Refining a nanobody against a DUF2513 protein

The target is a DUF2513 domain-containing protein from Gammaproteobacteria, and the sequence used here may be just one domain of it. The site spans several strands, a helical patch and nearby loops. The binder is a 114-residue nanobody, numbered sequentially along its chain rather than by an antibody scheme. All structures and binding changes are computed predictions, not measurements.

Target sequence: MKEYESVEKILHDFSQLEKNNIFPFLREEFGTINTAYLLYQAIDQGVDIYAYLVNGKSIIEFDVSNTDNSISKNEIITVEEYAKTIQGKGKAKLVARNNLNALLKKAITQ

Starting nanobody: QVQLVESGGGLVQAEGSLRLSCLVSGDVFDLGILGWYRQAPGKQREFVARIGSGGTTKYADSVRGRFTISKDNSKKTLYLQMGSLQPEDTAVYYCRLLGEFDYWGQGTQVTVSS

Backbone model:
Amino acid sequence: MKEYESVEKILHDFSQLEKNNIFPFLREEFGTINTAYLLYQAIDQGVDIYAYLVNGKSIIEFDVSNTDNSISKNEIITVEEYAKTIQGKGKAKLVARNNLNALLKKAITQ
Amino acid sequence: QVQLVESGGGLVQAEGSLRLSCLVSGDVFDLGILGWYRQAPGKQREFVARIGSGGTTKYADSVRGRFTISKDNSKKTLYLQMGSLQPEDTAVYYCRLLGEFDYWGQGTQVTVSS
């Protein structure tokens, strides 16, 4: 019950953050954006850290300030570089590979 | 099993140096952002430094120029070289892996005497 209302607000707030802050930042970094999908989000002190798969080829990681939503770029790596980091037998790496593959499928079909 | 194990803490005089290590087991070392955090008695845990998968570093303003984060992928070890230590740097230091997953170490005590 409470989670349904909370989930709806969370989705709205995130949609506004993407529209007003994240997507303009991504357009500035990459120019034309054909696809942009959230790969992961991490919570840290004073910021949230986001990683997006952009155009099926690049992964960009950046901080978003909890105070004013300003964005600070951390790094950009290729999908190939990221894919190397998630090879291996552990459950965490398997989950990461499944997530990346699902997003790549979405990027290709666009 | 995933474990992050810090070492290298201890007692050091002001202006001294220490090097902290964090050994990451469980085949997760490469899975994201590695970082150092610290907690002084009676205070909230605070960010110290982070290093990303591609090697990009970030530092808290209070440690910039004095501390250096680095990693050795072959040894699966994260480092924090701490120089010009001050009593205010006294804290338990924690290693963290964050990103798609979030793992913490148990901490190592650093005590800086005046």

In the starting model, the binder's CDR1 lies against the helical patch, CDR2 runs along the strands, and CDR3 reaches both. Framework residues meet target D44 and Q45. Each variant changes the binder and is compared with the template, the best design up to that point.

The first variant is D30→G, and predicted binding improves. In CDR1, D30 rests on target T85 and forms a salt bridge with K93, whereas glycine only grazes T85. Binder D27 also lets go of target K93, but the backbone of binder F29 gains a hydrogen bond to it. Glycine's flexibility may let the loop settle more comfortably. This variant becomes the template.

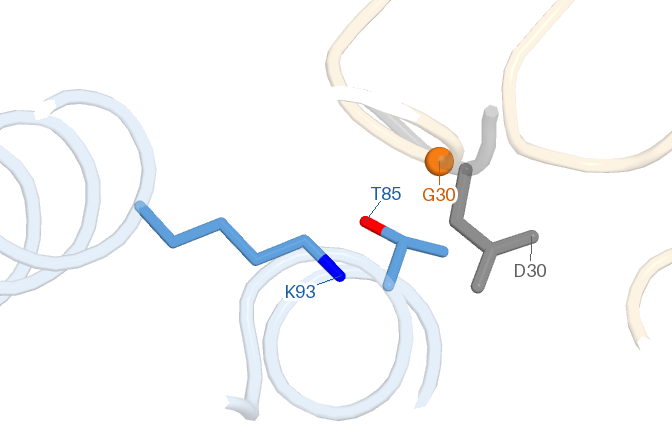
D30→G near target T85 and K93, with the old side chain gray, the new one orange and target residues blue. The close-ups each come from a single predicted structure, whose polar contacts are dashed; the discussion ignores those that don't recur across predictions.

With L31→W + G52→R, modelled binding is far worse than the template's. Tryptophan keeps the leucine's contacts with target I86, A92 and K93 and adds A96, while arginine in CDR2 forms salt bridges with target E61 and D63. However, binder S53 and T56 lose their backbone hydrogen bonds to target E75. The added bulk may displace the loops, though neither change can be blamed alone.

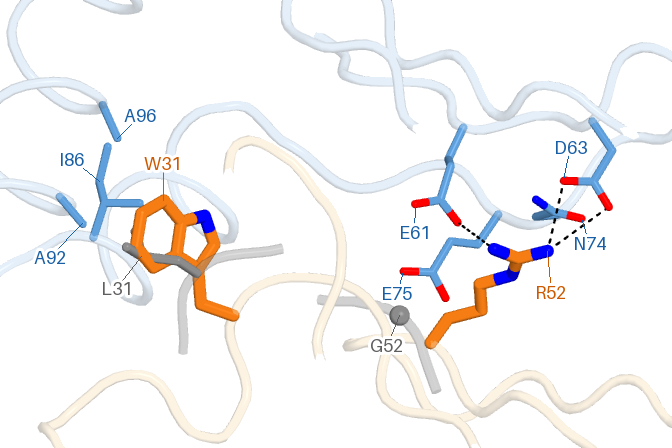
L31→W + G52→R among target E61, D63, N74, E75, I86, A92 and A96.

If the binder takes on R96→N, its engagement is predicted to be severely impaired. This CDR3 arginine pairs with target D44 and hydrogen-bonds to the backbone of I43. Asparagine, shorter and uncharged, makes no lasting contact, suggesting that reach and positive charge matter here.

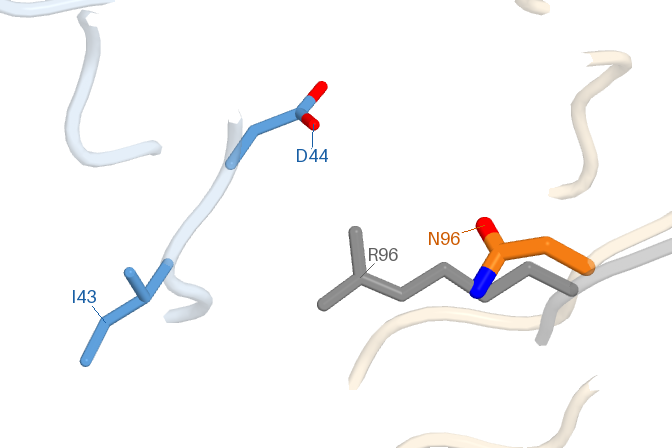
R96→N beside target I43 and D44.

Once R50→D + G55→T is made, the computed interaction is badly undermined. In CDR2, R50 bridges target D44 and D63, while G55 only brushes E75. The variant cannot be placed reliably, so its contacts are unknown. Repulsion between the new aspartate and the two target acids is plausible, but the threonine may contribute.

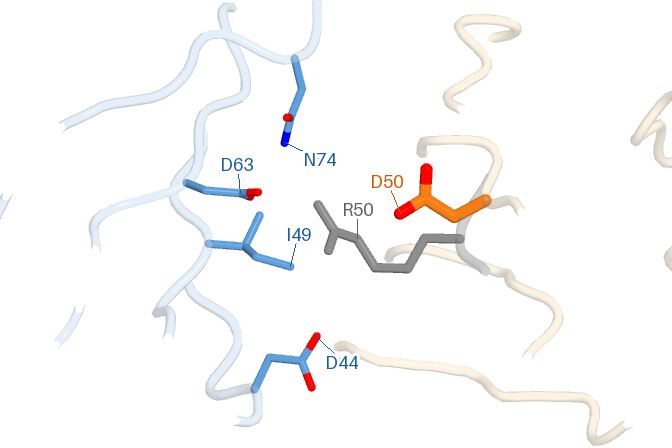
R50→D with target D44, I49, D63 and N74.

Assuming the binder acquires F29→L, the complex is expected to be less stable. Position 29 loses its backbone hydrogen bond to target K93, and binder L31 no longer rests against that lysine. Since F29 binds through its backbone, its ring may serve to shape CDR1.

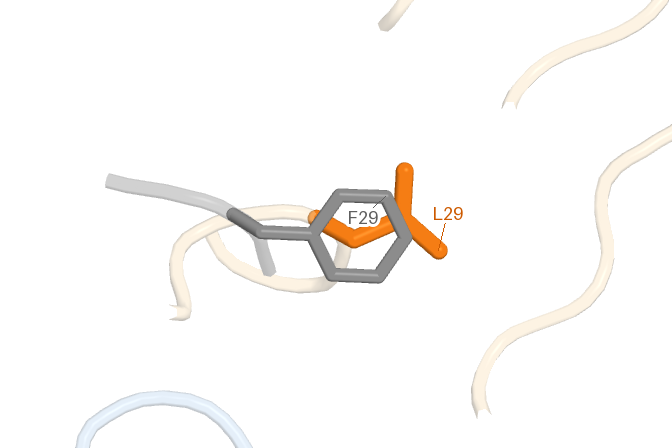
F29→L, with no target residue close enough to be drawn.

Next comes L31→Q + G54→L, and predicted affinity falls sharply. Glutamine hydrogen-bonds to the backbone of target A92 but gives up the leucine's contact with I86. L54 lies against target E75 and I77 but lacks the glycine's backbone bond to E75. Either lost contact could be responsible.

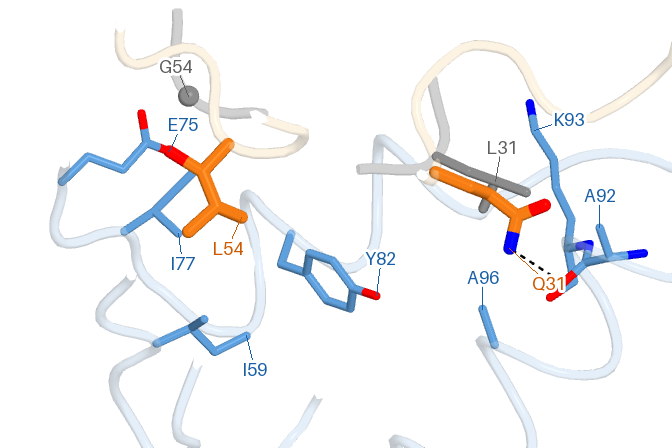
L31→Q + G54→L with target I59, E75, I77, Y82, A92, K93 and A96.

For L31→E + G32→E, the model calls binding greatly weakened. L31 normally sits on a largely nonpolar patch, and G32 has no persistent contact. No dependable pose emerges, so the cost of burying two acids there is only a possible explanation.

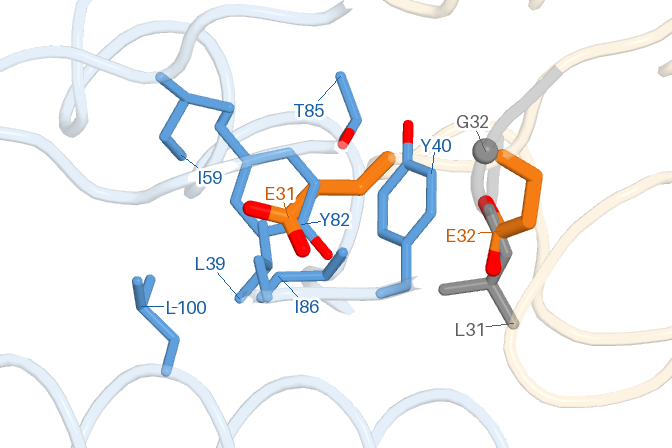
L31→E + G32→E laid onto the template's pose, with target L39, Y40, I59, Y82, T85, I86 and L100.

Predicted binding after D27→G + G99→S is worse than the template's. Removing the aspartate loosens CDR1's contact with target K89 and G90. In CDR3, serine skims target Y40, Q41 and A42 much as glycine does, but neighboring binder E100 loses its contacts with target Y40, Y82 and A96. Either loop could account for the decline.

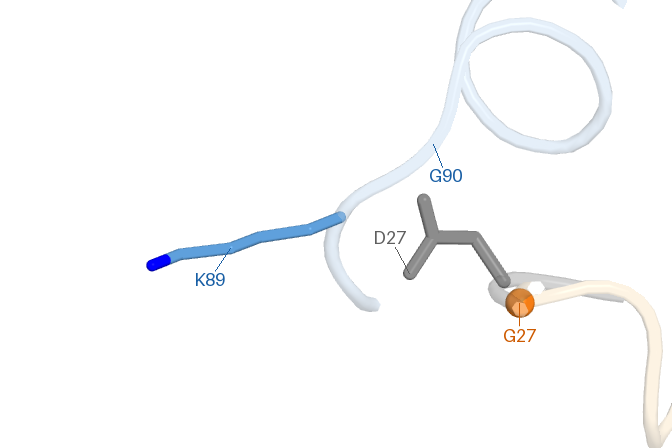
D27→G beside target K89 and G90.

If the binder takes on D27→T + K58→L, engagement will likely be impaired. Threonine leaves target K89 and G90 and only grazes T85. In CDR2, K58 has a salt bridge to target D63 and a hydrogen bond to N74. Leucine can make neither and leans on target Q45 instead. The two effects cannot be separated.

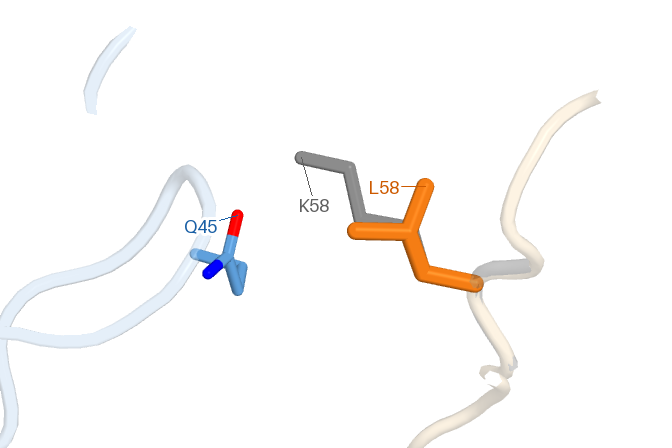
K58→L near target Q45, with the old binder laid onto the new pose.

Once G99→R is made, the modelled interaction is undermined. Arginine reaches target Y40 and hydrogen-bonds to Y82, but binder E100 loses both partners, along with target A96. The serine variant shows the same losses, so a side chain at 99 may disturb the placement of its neighbor.

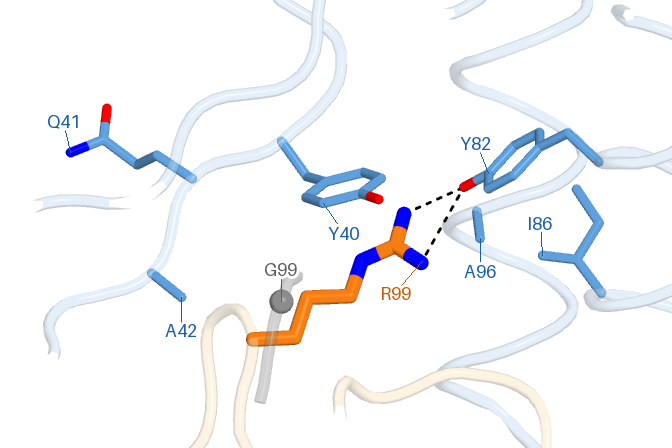
G99→R among target Y40, Q41, A42, Y82, I86 and A96.

With T56→G, the complex is expected to be about as stable as before. The threonine's side-chain contacts with target N74 and E75 disappear, while the backbone hydrogen bond to E75 survives. Binder D27 also gains bonds to target K89 and K93. The backbone seems to be the useful part of position 56, and the template stays as it is.

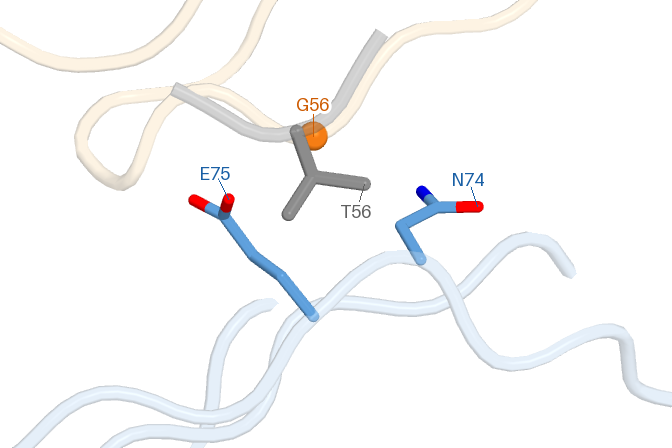
T56→G beside target N74 and E75.

The next variant carries G30→S + G52→K, and computed affinity worsens greatly. Serine hydrogen-bonds to the backbone of target T85, and lysine pairs with E61. Yet binder S53 and T56 lose their backbone bonds to target E75, as they do with arginine at 52, and binder F29 loses its bond to target K93. A long side chain at 52 may pry CDR2 off the strand, although it is never tested alone.

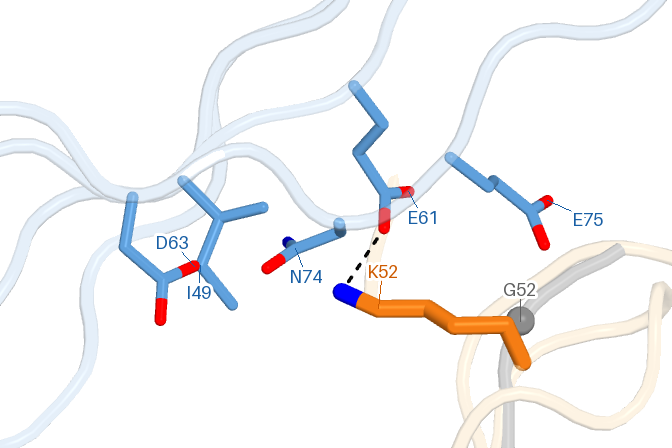
G52→K among target I49, E61, D63, N74 and E75.

For I33→T + E100→W, predicted binding is essentially unchanged. In CDR1, threonine trades the isoleucine's packing on target I49 and E61 for a hydrogen bond to E61. Tryptophan keeps the glutamate's contacts with target Y40 and A96 and its bond to Y82, adds L39, and touches N99 without bonding to it. The changes may both be neutral or may cancel, and neither is kept.

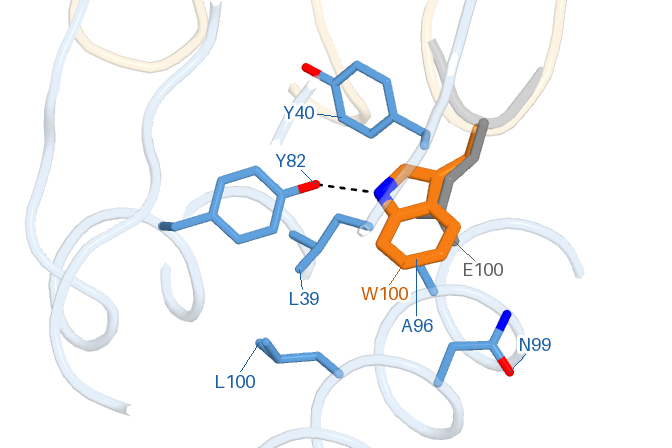
E100→W with target L39, Y40, Y82, A96, N99 and L100.

Modelled binding after G30→Q is worse than the template's. Glutamine rests on target T85, and binder D27 regains its salt bridge with target K93, but binder F29 loses its backbone bond to that lysine. That bond is also absent with aspartate or serine at 30, which suggests that glycine permits a favorable loop shape.

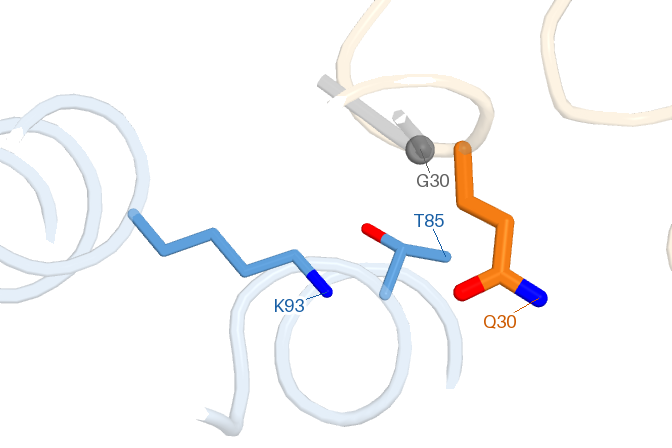
G30→Q near target T85 and K93.

If the binder takes on L98→P, its predicted engagement is heavily impaired. Leucine sits against target A42, which proline scarcely reaches. Binder E100 also loses target Y40 and Y82, and binder L31 loses target I86. Proline's constrained backbone probably distorts CDR3, with effects beyond its own position.

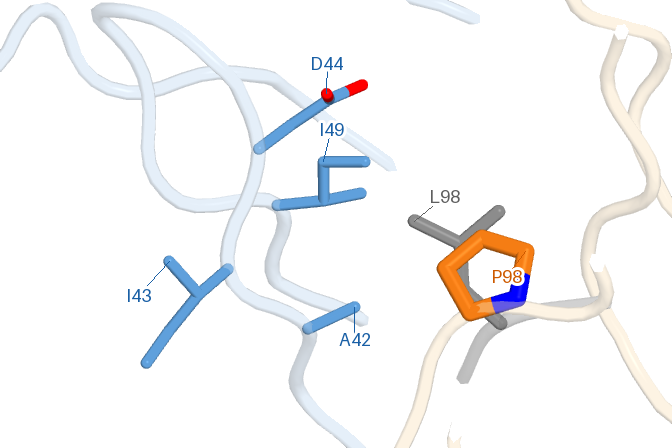
L98→P beside target A42, I43, D44 and I49.

Once L98→M + E100→W is made, the computed interaction is strengthened. Methionine preserves the contact with target A42. Tryptophan again spreads over target L39, Y40, A96 and N99 while hydrogen-bonding to Y82. Elsewhere, binder S53 meets target Y82, and binder D27 bonds to target K89 and K93. A broad ring suits this partly nonpolar surface, but the gain belongs to the pair, which is carried forward in the new template.

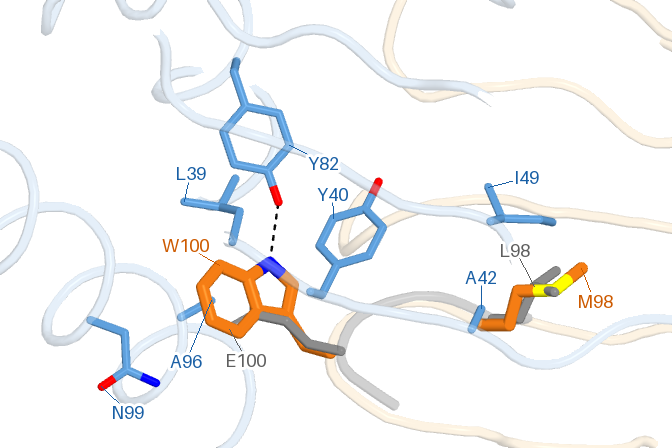
L98→M + E100→W with target L39, Y40, A42, I49, Y82, A96 and N99.

Assuming the binder then acquires M98→L + W100→A, the complex is predicted to be less stable. Leucine still covers target A42, but alanine retains only a faint contact with Y40. The missing ring is the likelier cause, though both positions change.

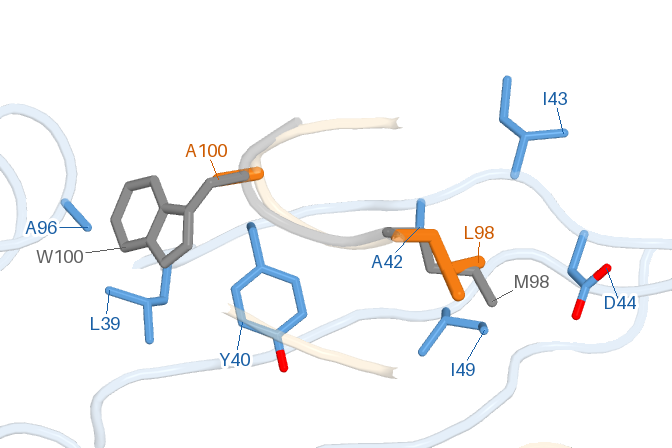
M98→L + W100→A with target L39, Y40, A42, I43, D44, I49 and A96.

With W100→T alone, expected affinity worsens. Threonine just skims target Y40 and loses L39, A96, N99 and the hydrogen bond to Y82. Because M98 stays, this variant isolates position 100, where the tryptophan's size and hydrogen bond appear to matter.

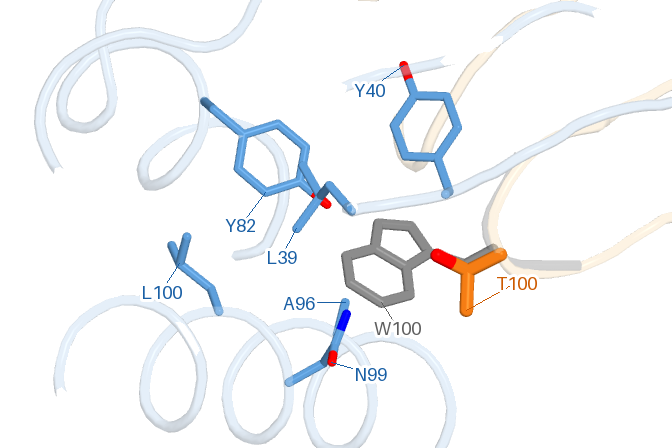
W100→T with target L39, Y40, Y82, A96, N99 and L100.

For R50→Y + G54→K, modelled binding is much weaker. Tyrosine touches target I49 and N74 and hydrogen-bonds to D63, but the arginine's salt bridges to D44 and D63 are gone. Lysine keeps the backbone bond to target E75 and adds a salt bridge to E81, while CDR1 loses bonds to target K89 and K93. The lost charge at 50 is a reasonable suspect, though the lysine may share the blame.

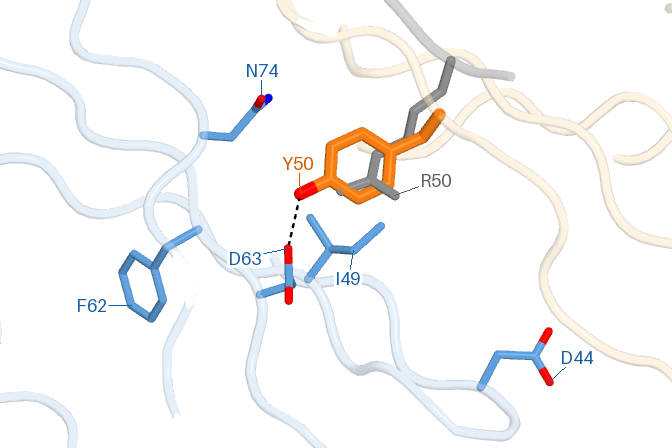
R50→Y with target D44, I49, F62, D63 and N74.

The best design overall carries D30→G + L98→M + E100→W. It is predicted to bind better than the starting nanobody, and its interface is modelled with confidence.

Final nanobody: QVQLVESGGGLVQAEGSLRLSCLVSGDVFGLGILGWYRQAPGKQREFVARIGSGGTTKYADSVRGRFTISKDNSKKTLYLQMGSLQPEDTAVYYCRLMGWFDYWGQGTQVTVSS

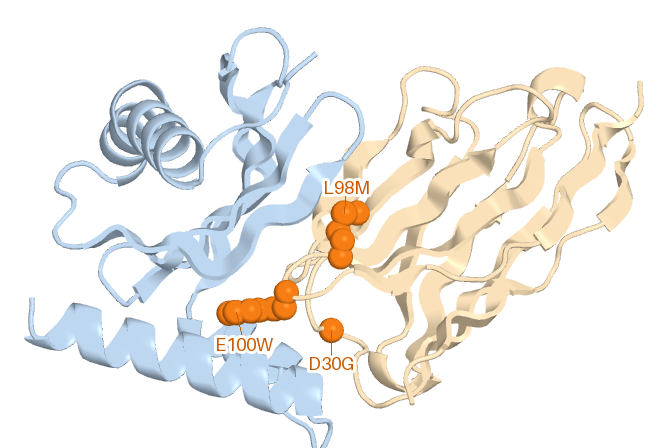
The final complex, with the target pale blue, the binder pale orange and side chains that differ from the start as orange spheres.

Against this target, the predictions favor long, positive side chains facing the acids D44 and D63. Binder R96 has the most direct support, while R50 and K58 are tested only alongside other changes. They also favor a CDR2 whose backbone stays bonded to target E75, with glycines retained at 52 and 54 and the side chain at 56 dispensable.

At the helical patch, the preferred CDR1 has F29, G30 and a nonpolar L31 against target I86, A92 and K93, with D27 near the target's lysines. The preferred CDR3 combines methionine at 98 on target A42, glycine at 99, and tryptophan at 100 across target L39, Y40, Y82 and A96. The predictions argue against proline at 98, small side chains at 100, stripping positive charge from the acidic strands, and adding side-chain contacts at the expense of backbone hydrogen bonds.